The antibody Fv in this exercise covers a patch of helices and adjoining loops on a BON domain-containing protein from Hyphomicrobiales, a surface that mixes charged and nonpolar side chains. All structures here are models, and every effect on binding is computed from them rather than measured.

Target: MGALRHSIDQATAIQKDFEEAYANESGVVGIGISLNDKHDDLAINVQVSKQAIVQKLPKKFDGLDVVVDVVGAVRTF

Starting design: VH: EVQLVQSGAEVKKPGESLRISCKGSGYTFTDFSIEWVRQMPGKGLEWMGDIYPEESETTYSPSFQGHVTISADKSISTAYLQWSSLKASDTAMYYCARLDSEIGLAFGYWGQGTLVTVSS VL: DIVMTQTPLSLPVTPGEPASISCKSSQSLLLTSKGRYWLTWYLQKPGQSPQLLIYWGSYRASGVPDRFSGSGSGTDFTLKISRVEAEDVGVYYCQNSTFDSYTFGQGTKLEIK

Backbone model:
């Protein structure tokens, strides 16, 4: 793995700001740090309760990608 | 150019059913939630609920839960607001609007409104 | 549950003079410590649908004249019009835009006196 664009310390500081903005919002279940999809940087990892919350979250936050996992969601047709 | 076009005005009696529509164009309909807003005559704006059309996921304001049904048909880029049994107190202007996370979860585009009149 | 309280509810103004509308929320609307808030302003002109004016507390929407400005922090927000024009007549609404809690203020009717 090559060098990441953000250090753990940088990502943790950005995570703190992200938590201030989003941790108490409806449907946000968890917030952490992961790798982004390309594995070339760290990312904010957000767990949400349903798919509709994904489109309400930013795609990037303070230079980190925002990666969203839907937990417990059930899609019915 | 983004547009939301709503169905025309309705005059109904108490107890009748009604479905009004909101057709989105000029954007990918399934990428954005559609919000429904009531404005009673001479009154302010009240958020009723919404739908995320890709998943048909709905959220209702507590004041409107159980009183209306929100749905969508993504094949024709259309959202619906529906009553199974109208009341006189449902007389209002109804707007649809598009939610956008890139402008602060603001309602950036609004339909022209549908006036619903319920009287005997 | 976030209650939005607007004052005044009626605002008669003389053309060319400034106007100021207050909006208070029952809870903090802080989005980031860098000055963004879950606070949106709309104008509904007579006979029209609402239109977006300000988002994130202070960001003007596209096409909105720079005589409109939003400010505030936490729970206290202000919309200012530096010089009111006849076309500014209508009802101004603030809105909490936190997830699934899109509550509006009561509205402020701006009129030419």

H: and L: mark the binder's heavy and light chains, and target residues have no prefix. Numbering runs sequentially along each chain. Each variant is built on and compared with the working design, the best so far.

What happens with H:Glu57Lys and L:Leu31Ser? The pair is expected to hurt badly, so the starting design stays. H:Glu57, in CDR-H2, hydrogen-bonds to the backbone of Gln51 and Ala52, while L:Leu31, in CDR-L1, rests on Ala21. The variant cannot be placed reliably, but a lysine near Lys50 could plausibly be repelled.

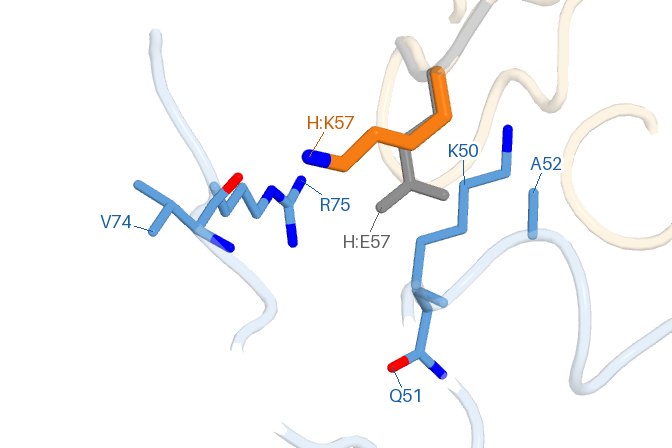
H:Glu57Lys on the earlier design's pose near Lys50, Gln51 and Ala52, with the old side chain gray, the new one orange and target residues blue. Each close-up shows one of several predicted models, with close polar atoms joined by dashes; only those that persist from model to model count as bonds in the text.

How do H:Leu99Tyr, L:Ser33Val and L:Phe99Leu fare? They underperform in silico and are dropped. H:Leu99 lies against Lys56, L:Ser33 grazes Glu20, and L:Phe99, in CDR-L3, nestles among Tyr22, Glu25, Ile53, Lys56 and Leu57. Leucine may fill that space less well, though no dependable pose emerges to show it.

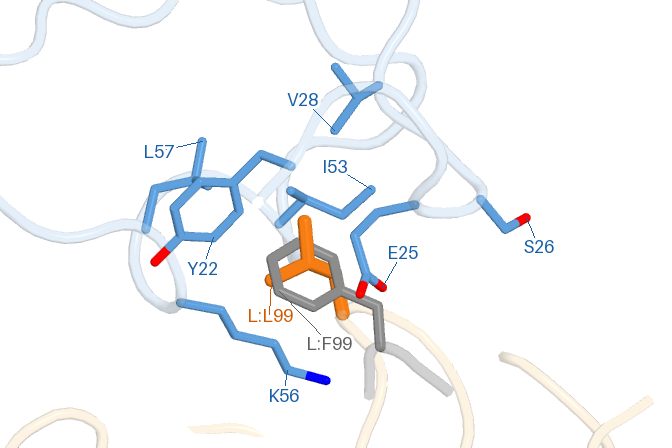
L:Phe99Leu with Tyr22, Glu25, Ile53, Lys56 and Leu57.

What about L:Ser33Glu with L:Tyr102Trp? This variant is predicted to be deleterious and is set aside. The original residues only brush Glu20 and Lys56, respectively. With the new pose uncertain, repulsion from Glu20 and crowding by tryptophan remain guesses.

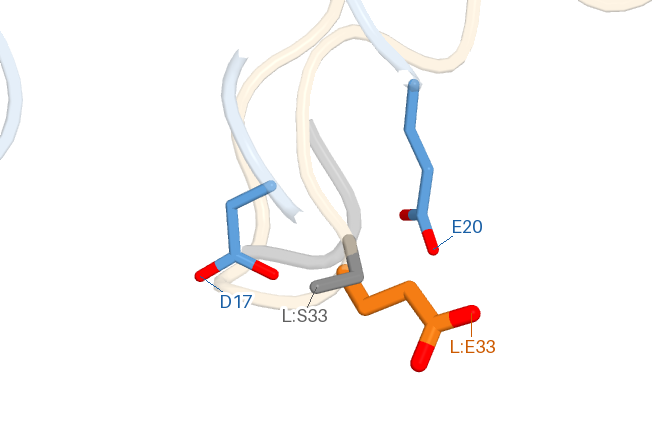
L:Ser33Glu beside Asp17 and Glu20.

Does one added methyl group, H:Ser101Thr, matter? It is predicted to be beneficial and gives a new working design. In CDR-H3, serine touches Lys56 and hydrogen-bonds to the Gln55 backbone. Threonine bonds to the Leu57 backbone instead and packs against both Lys56 and Leu57, suggesting that its branched shape fits better while retaining a hydroxyl. Elsewhere, Lys56 changes salt-bridge partner from L:Asp100 to H:Asp50, L:Arg36 pairs with Asp62, and L:Thr32 meets Asp17.

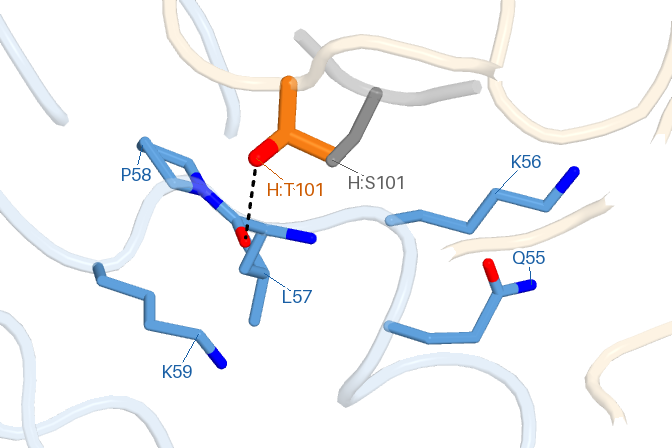
H:Ser101Thr with Gln55, Lys56 and Leu57.

Is there room for H:Ser33Trp, H:Ala106Met and L:Leu31Tyr? Together they are expected to help, and all are carried forward. Where serine now barely reaches Gln55, the CDR-H1 tryptophan spreads over Ala52, Gln55 and Lys56 and hydrogen-bonds to the Ala52 backbone. L:Tyr31 keeps leucine's Ala21 contacts, adds packing with Tyr22 and Phe61, and hydrogen-bonds to Tyr22. Position H:106 has no lasting target contact either way. H:Glu57 gains a salt bridge to Lys50 as H:Asp50 loses its own to Lys56. Broader coverage may explain the gain, but no single swap can be credited.

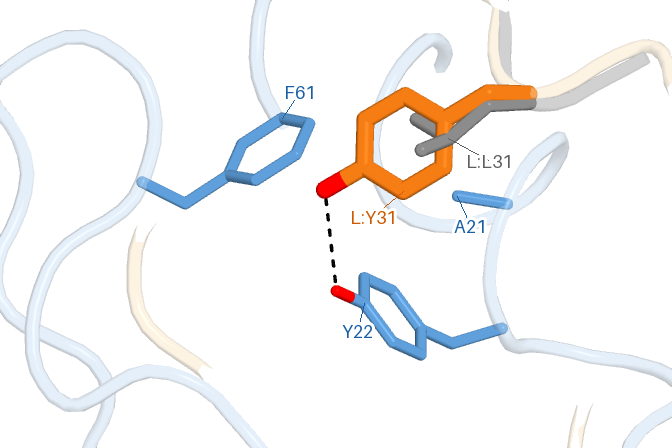
L:Leu31Tyr with Ala21, Tyr22 and Phe61.

What if two CDR-L1 side chains shrink, through L:Tyr31Ala and L:Trp38His? The variant outperforms in silico and becomes the working design. Alanine gives up Tyr22 and Phe61 but still touches Ala21 and keeps their backbone-to-backbone hydrogen bond. Histidine trades tryptophan's packing on Tyr22 for a hydrogen bond to the Ala21 backbone, and L:Phe99 recovers a backbone bond to Glu25. Well-placed polar contacts may count for more than bulk here.

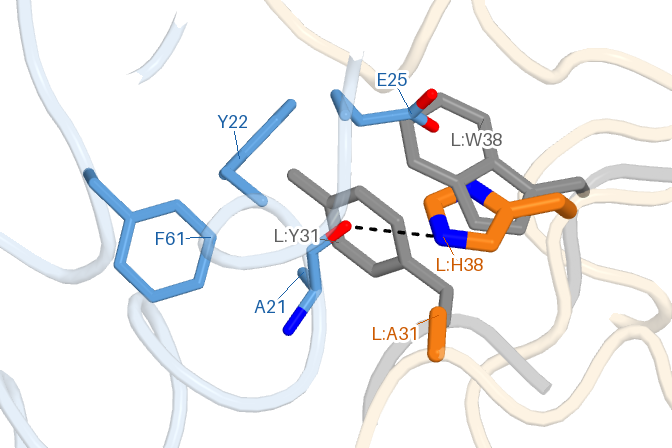
L:Tyr31Ala and L:Trp38His with Ala21, Tyr22 and Phe61.

How does this loop take L:Thr32Arg and L:Gly35Arg? The prediction is strongly deleterious, and the pair is discarded. L:Arg35 forms a salt bridge with Asp17 where glycine had no stable contact, but L:Arg32 lies against Glu20 instead of threonine's partner, Asp17. L:Ala31 loses both its packing and its bond with Ala21. The loop appears displaced, at a cost the new charge pair does not repay.

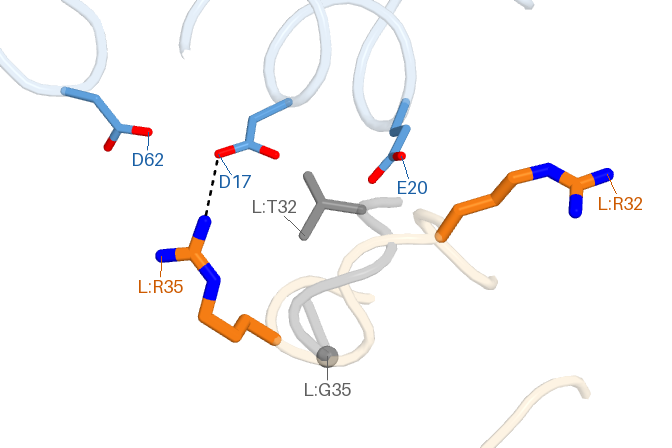
L:Thr32Arg and L:Gly35Arg near Asp17 and Glu20, with the old binder laid onto the new pose.

And L:Gly35Arg with L:Thr98Arg? These are expected to hurt, leaving the working design unchanged. L:Arg98 turns a faint contact with Glu25 into a salt bridge, while L:Arg35 finds no steady partner. Meanwhile, H:Thr101 loses its bond to the Leu57 backbone and H:Glu102 lets go of Pro58 and the Lys59 backbone, which may outweigh the gain.

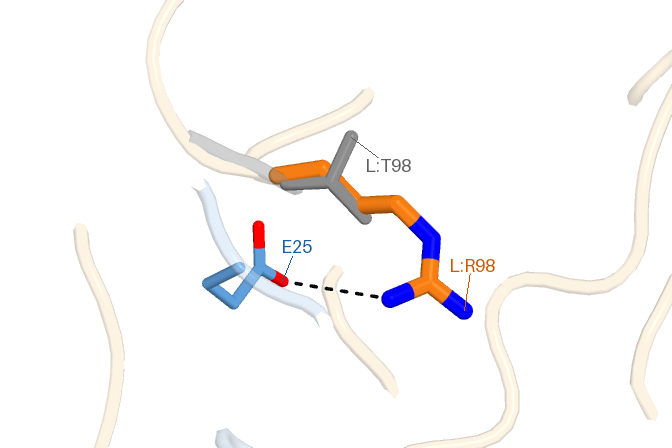
L:Thr98Arg beside Glu25.

What comes of combining L:Ser33Lys and L:Gly35Arg? The combination underperforms in silico and is not kept. Lysine preserves the backbone bond to Glu20 but replaces serine's side-chain hydrogen bond with packing, and forms no salt bridge. L:Arg35 again stays free of the target. A short hydroxyl may suit this spot better than a long, charged chain.

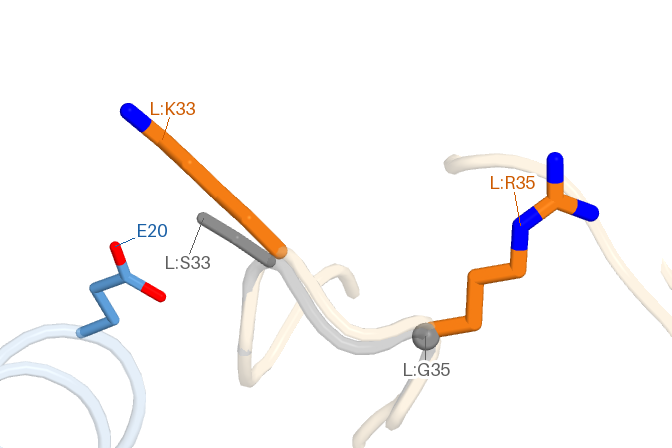
L:Ser33Lys and L:Gly35Arg, shown with Glu20.

Where does H:Tyr52Met with L:Gly35Arg lead? This pairing is predicted to be beneficial, and both swaps enter the working design. Methionine keeps tyrosine's packing on Ala52 and Gln55 but releases Gln51, while L:Arg35 still makes no consistent contact. Lys56 again switches from L:Asp100 to H:Asp50 and exchanges H:Leu105 for H:Leu99, and H:Glu57 settles against Ala52. A flexible methionine may let the heavy chain seat better, although its effect is not isolated.

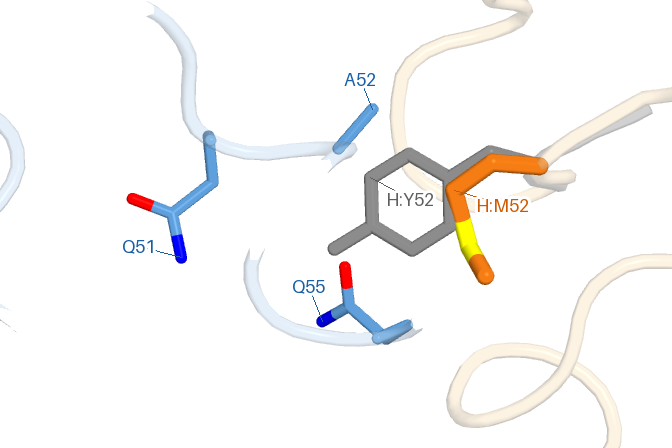
H:Tyr52Met with Gln51, Ala52 and Gln55.

What do H:Asp50Asn and H:Leu105Ala do? They are expected to hurt considerably and are rejected. Neutral asparagine cannot keep the salt bridge to Lys56, and alanine loses leucine's slight contact with it. Lys56 returns to L:Asp100, but H:Glu102 detaches from Pro58 and Lys59. The two acids may therefore not be interchangeable partners.

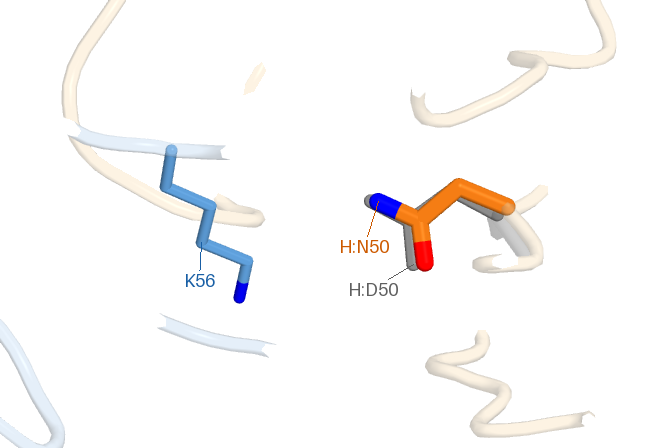
H:Asp50Asn beside Lys56.

How conservative are H:Glu102Asp and L:Phe99Met? The variant underperforms by a wide margin in silico, so the working design stands. The shorter aspartate only skims Pro58 and Lys60, losing glutamate's packing and backbone bond at Lys59. Methionine retains much of phenylalanine's site but misses Val28, Ile53 and the backbone bond to Lys56, and L:Tyr102 loses its own bond to that lysine. Reach and shape seem to matter even within a chemical class.

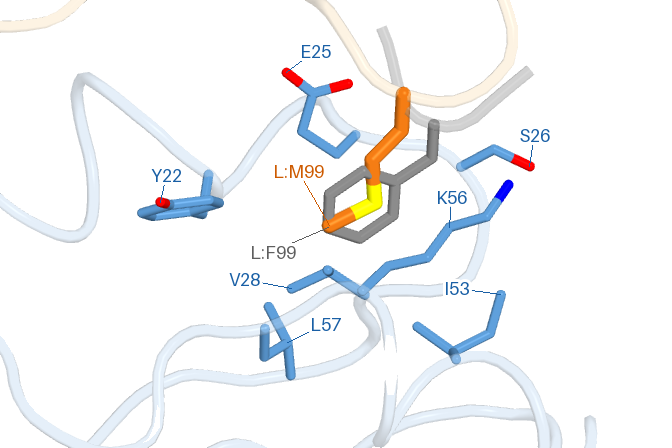
L:Phe99Met with Tyr22, Glu25, Val28, Ile53, Lys56 and Leu57.

What follows from H:Thr101Gly, L:Ser33Leu and L:Tyr102Leu? The trio is predicted to be highly deleterious and goes no further. Each swap removes a hydroxyl. Glycine loses the bond to the Leu57 backbone, L:Leu33 loses its bonds to Asp17, and L:Leu102 no longer holds Lys56. The H:Asp50 salt bridge also disappears, so the damage may well be shared.

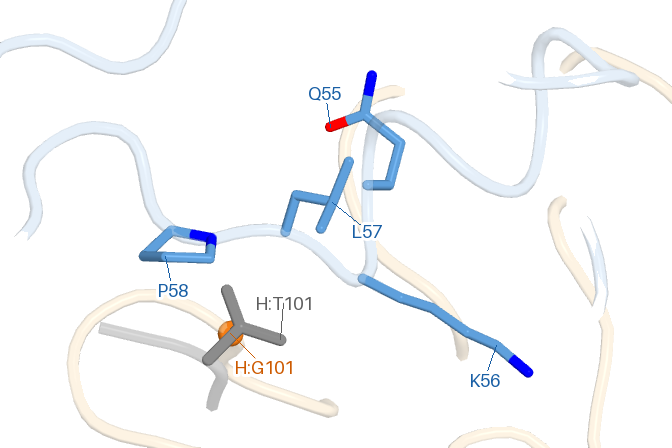
H:Thr101Gly with Lys56, Leu57 and Pro58.

What of H:Gly104Pro, H:Leu105Phe and L:Phe99Asp? These are expected to hurt severely, and none is retained. The original heavy-chain residues lightly touch Tyr22 and Lys56, respectively. No trustworthy pose is found, but proline may constrain CDR-H3, and aspartate would put a charge into phenylalanine's largely nonpolar site near Glu25.

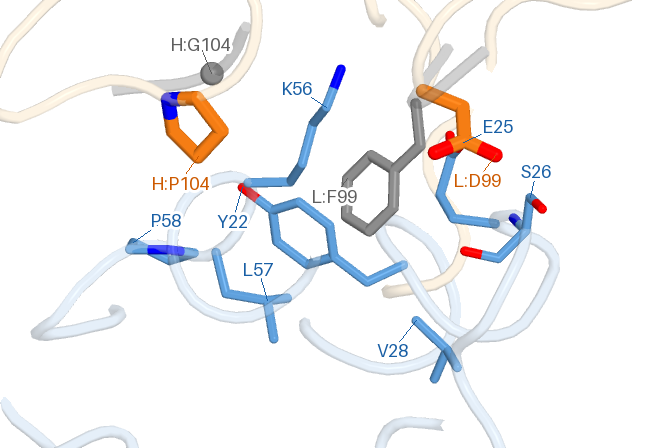
L:Phe99Asp and H:Gly104Pro on the earlier design's pose, near Tyr22, Glu25, Lys56 and Leu57.

How do H:Gly104Ser, L:Thr32Val and L:Tyr102Asn compare? They underperform markedly in silico, and the working design remains. Serine loses glycine's faint contact with Tyr22, valine packs on Ala21 and Phe61 instead of Asp17, and asparagine lacks tyrosine's bond to Lys56. H:Glu102 again leaves Pro58 and Lys59, suggesting a disturbance beyond the swapped positions.

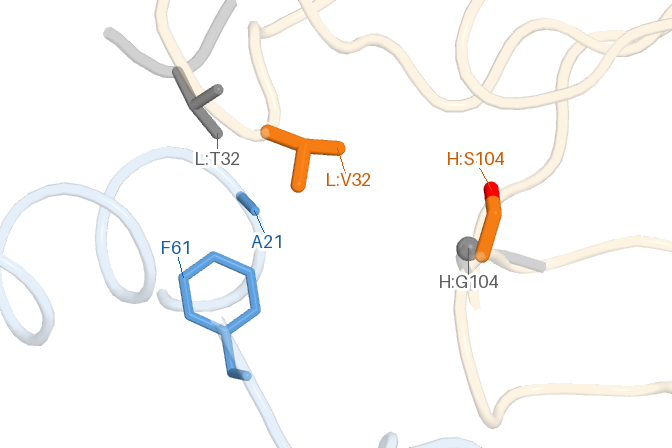
L:Thr32Val and H:Gly104Ser, shown with Ala21 and Phe61 and the old binder laid onto the new pose.

The best design overall is thus the one reached with H:Tyr52Met and L:Gly35Arg. It also carries H:Ser33Trp, H:Ser101Thr, H:Ala106Met, L:Leu31Ala and L:Trp38His. Its interface is modelled with confidence, and it is predicted to bind far better than the start.

Final design: VH: EVQLVQSGAEVKKPGESLRISCKGSGYTFTDFWIEWVRQMPGKGLEWMGDIMPEESETTYSPSFQGHVTISADKSISTAYLQWSSLKASDTAMYYCARLDTEIGLMFGYWGQGTLVTVSS VL: DIVMTQTPLSLPVTPGEPASISCKSSQSLLATSKRRYHLTWYLQKPGQSPQLLIYWGSYRASGVPDRFSGSGSGTDFTLKISRVEAEDVGVYYCQNSTFDSYTFGQGTKLEIK

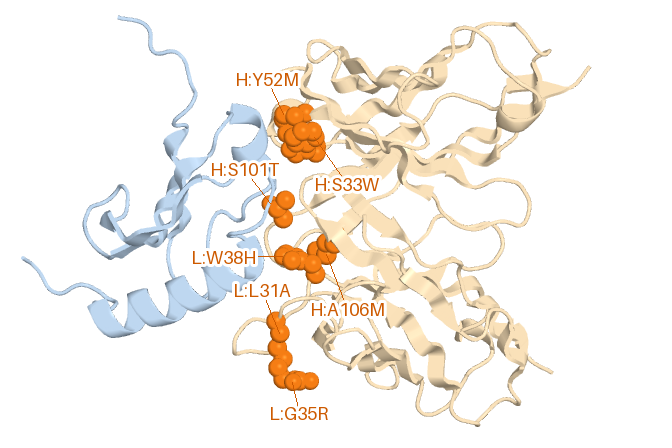
The final complex, with the target pale blue, the binder pale orange and side chains that differ from the start as orange spheres.

For this target, the predictions favor surrounding Lys56 with an acid at H:50, a hydrogen-bonding tyrosine at L:102, and packing from H:Trp33, H:Leu99 and H:Thr101. They favor phenylalanine at L:99, among Tyr22, Val28, Ile53 and Leu57, and methionine at H:52, over Ala52 and Gln55. Exposed target backbone is best met by threonine at H:101 for Leu57, full-length glutamate at H:102 for Lys59, and histidine at L:38 for Ala21, with alanine sufficing at L:31. Around the edge, H:Glu57 complements Lys50, L:Lys34 and L:Arg36 complement Asp62, and the small polar L:Thr32 and L:Ser33 suit Asp17 and Glu20.

The models discourage replacing L:Phe99, removing the interface hydroxyls, neutralizing H:Asp50, reversing the charge at H:57, and adding salt bridges at the expense of backbone hydrogen bonds. Since most swaps come in groups, these preferences are inferences, and only H:Ser101Thr has a predicted benefit shown on its own.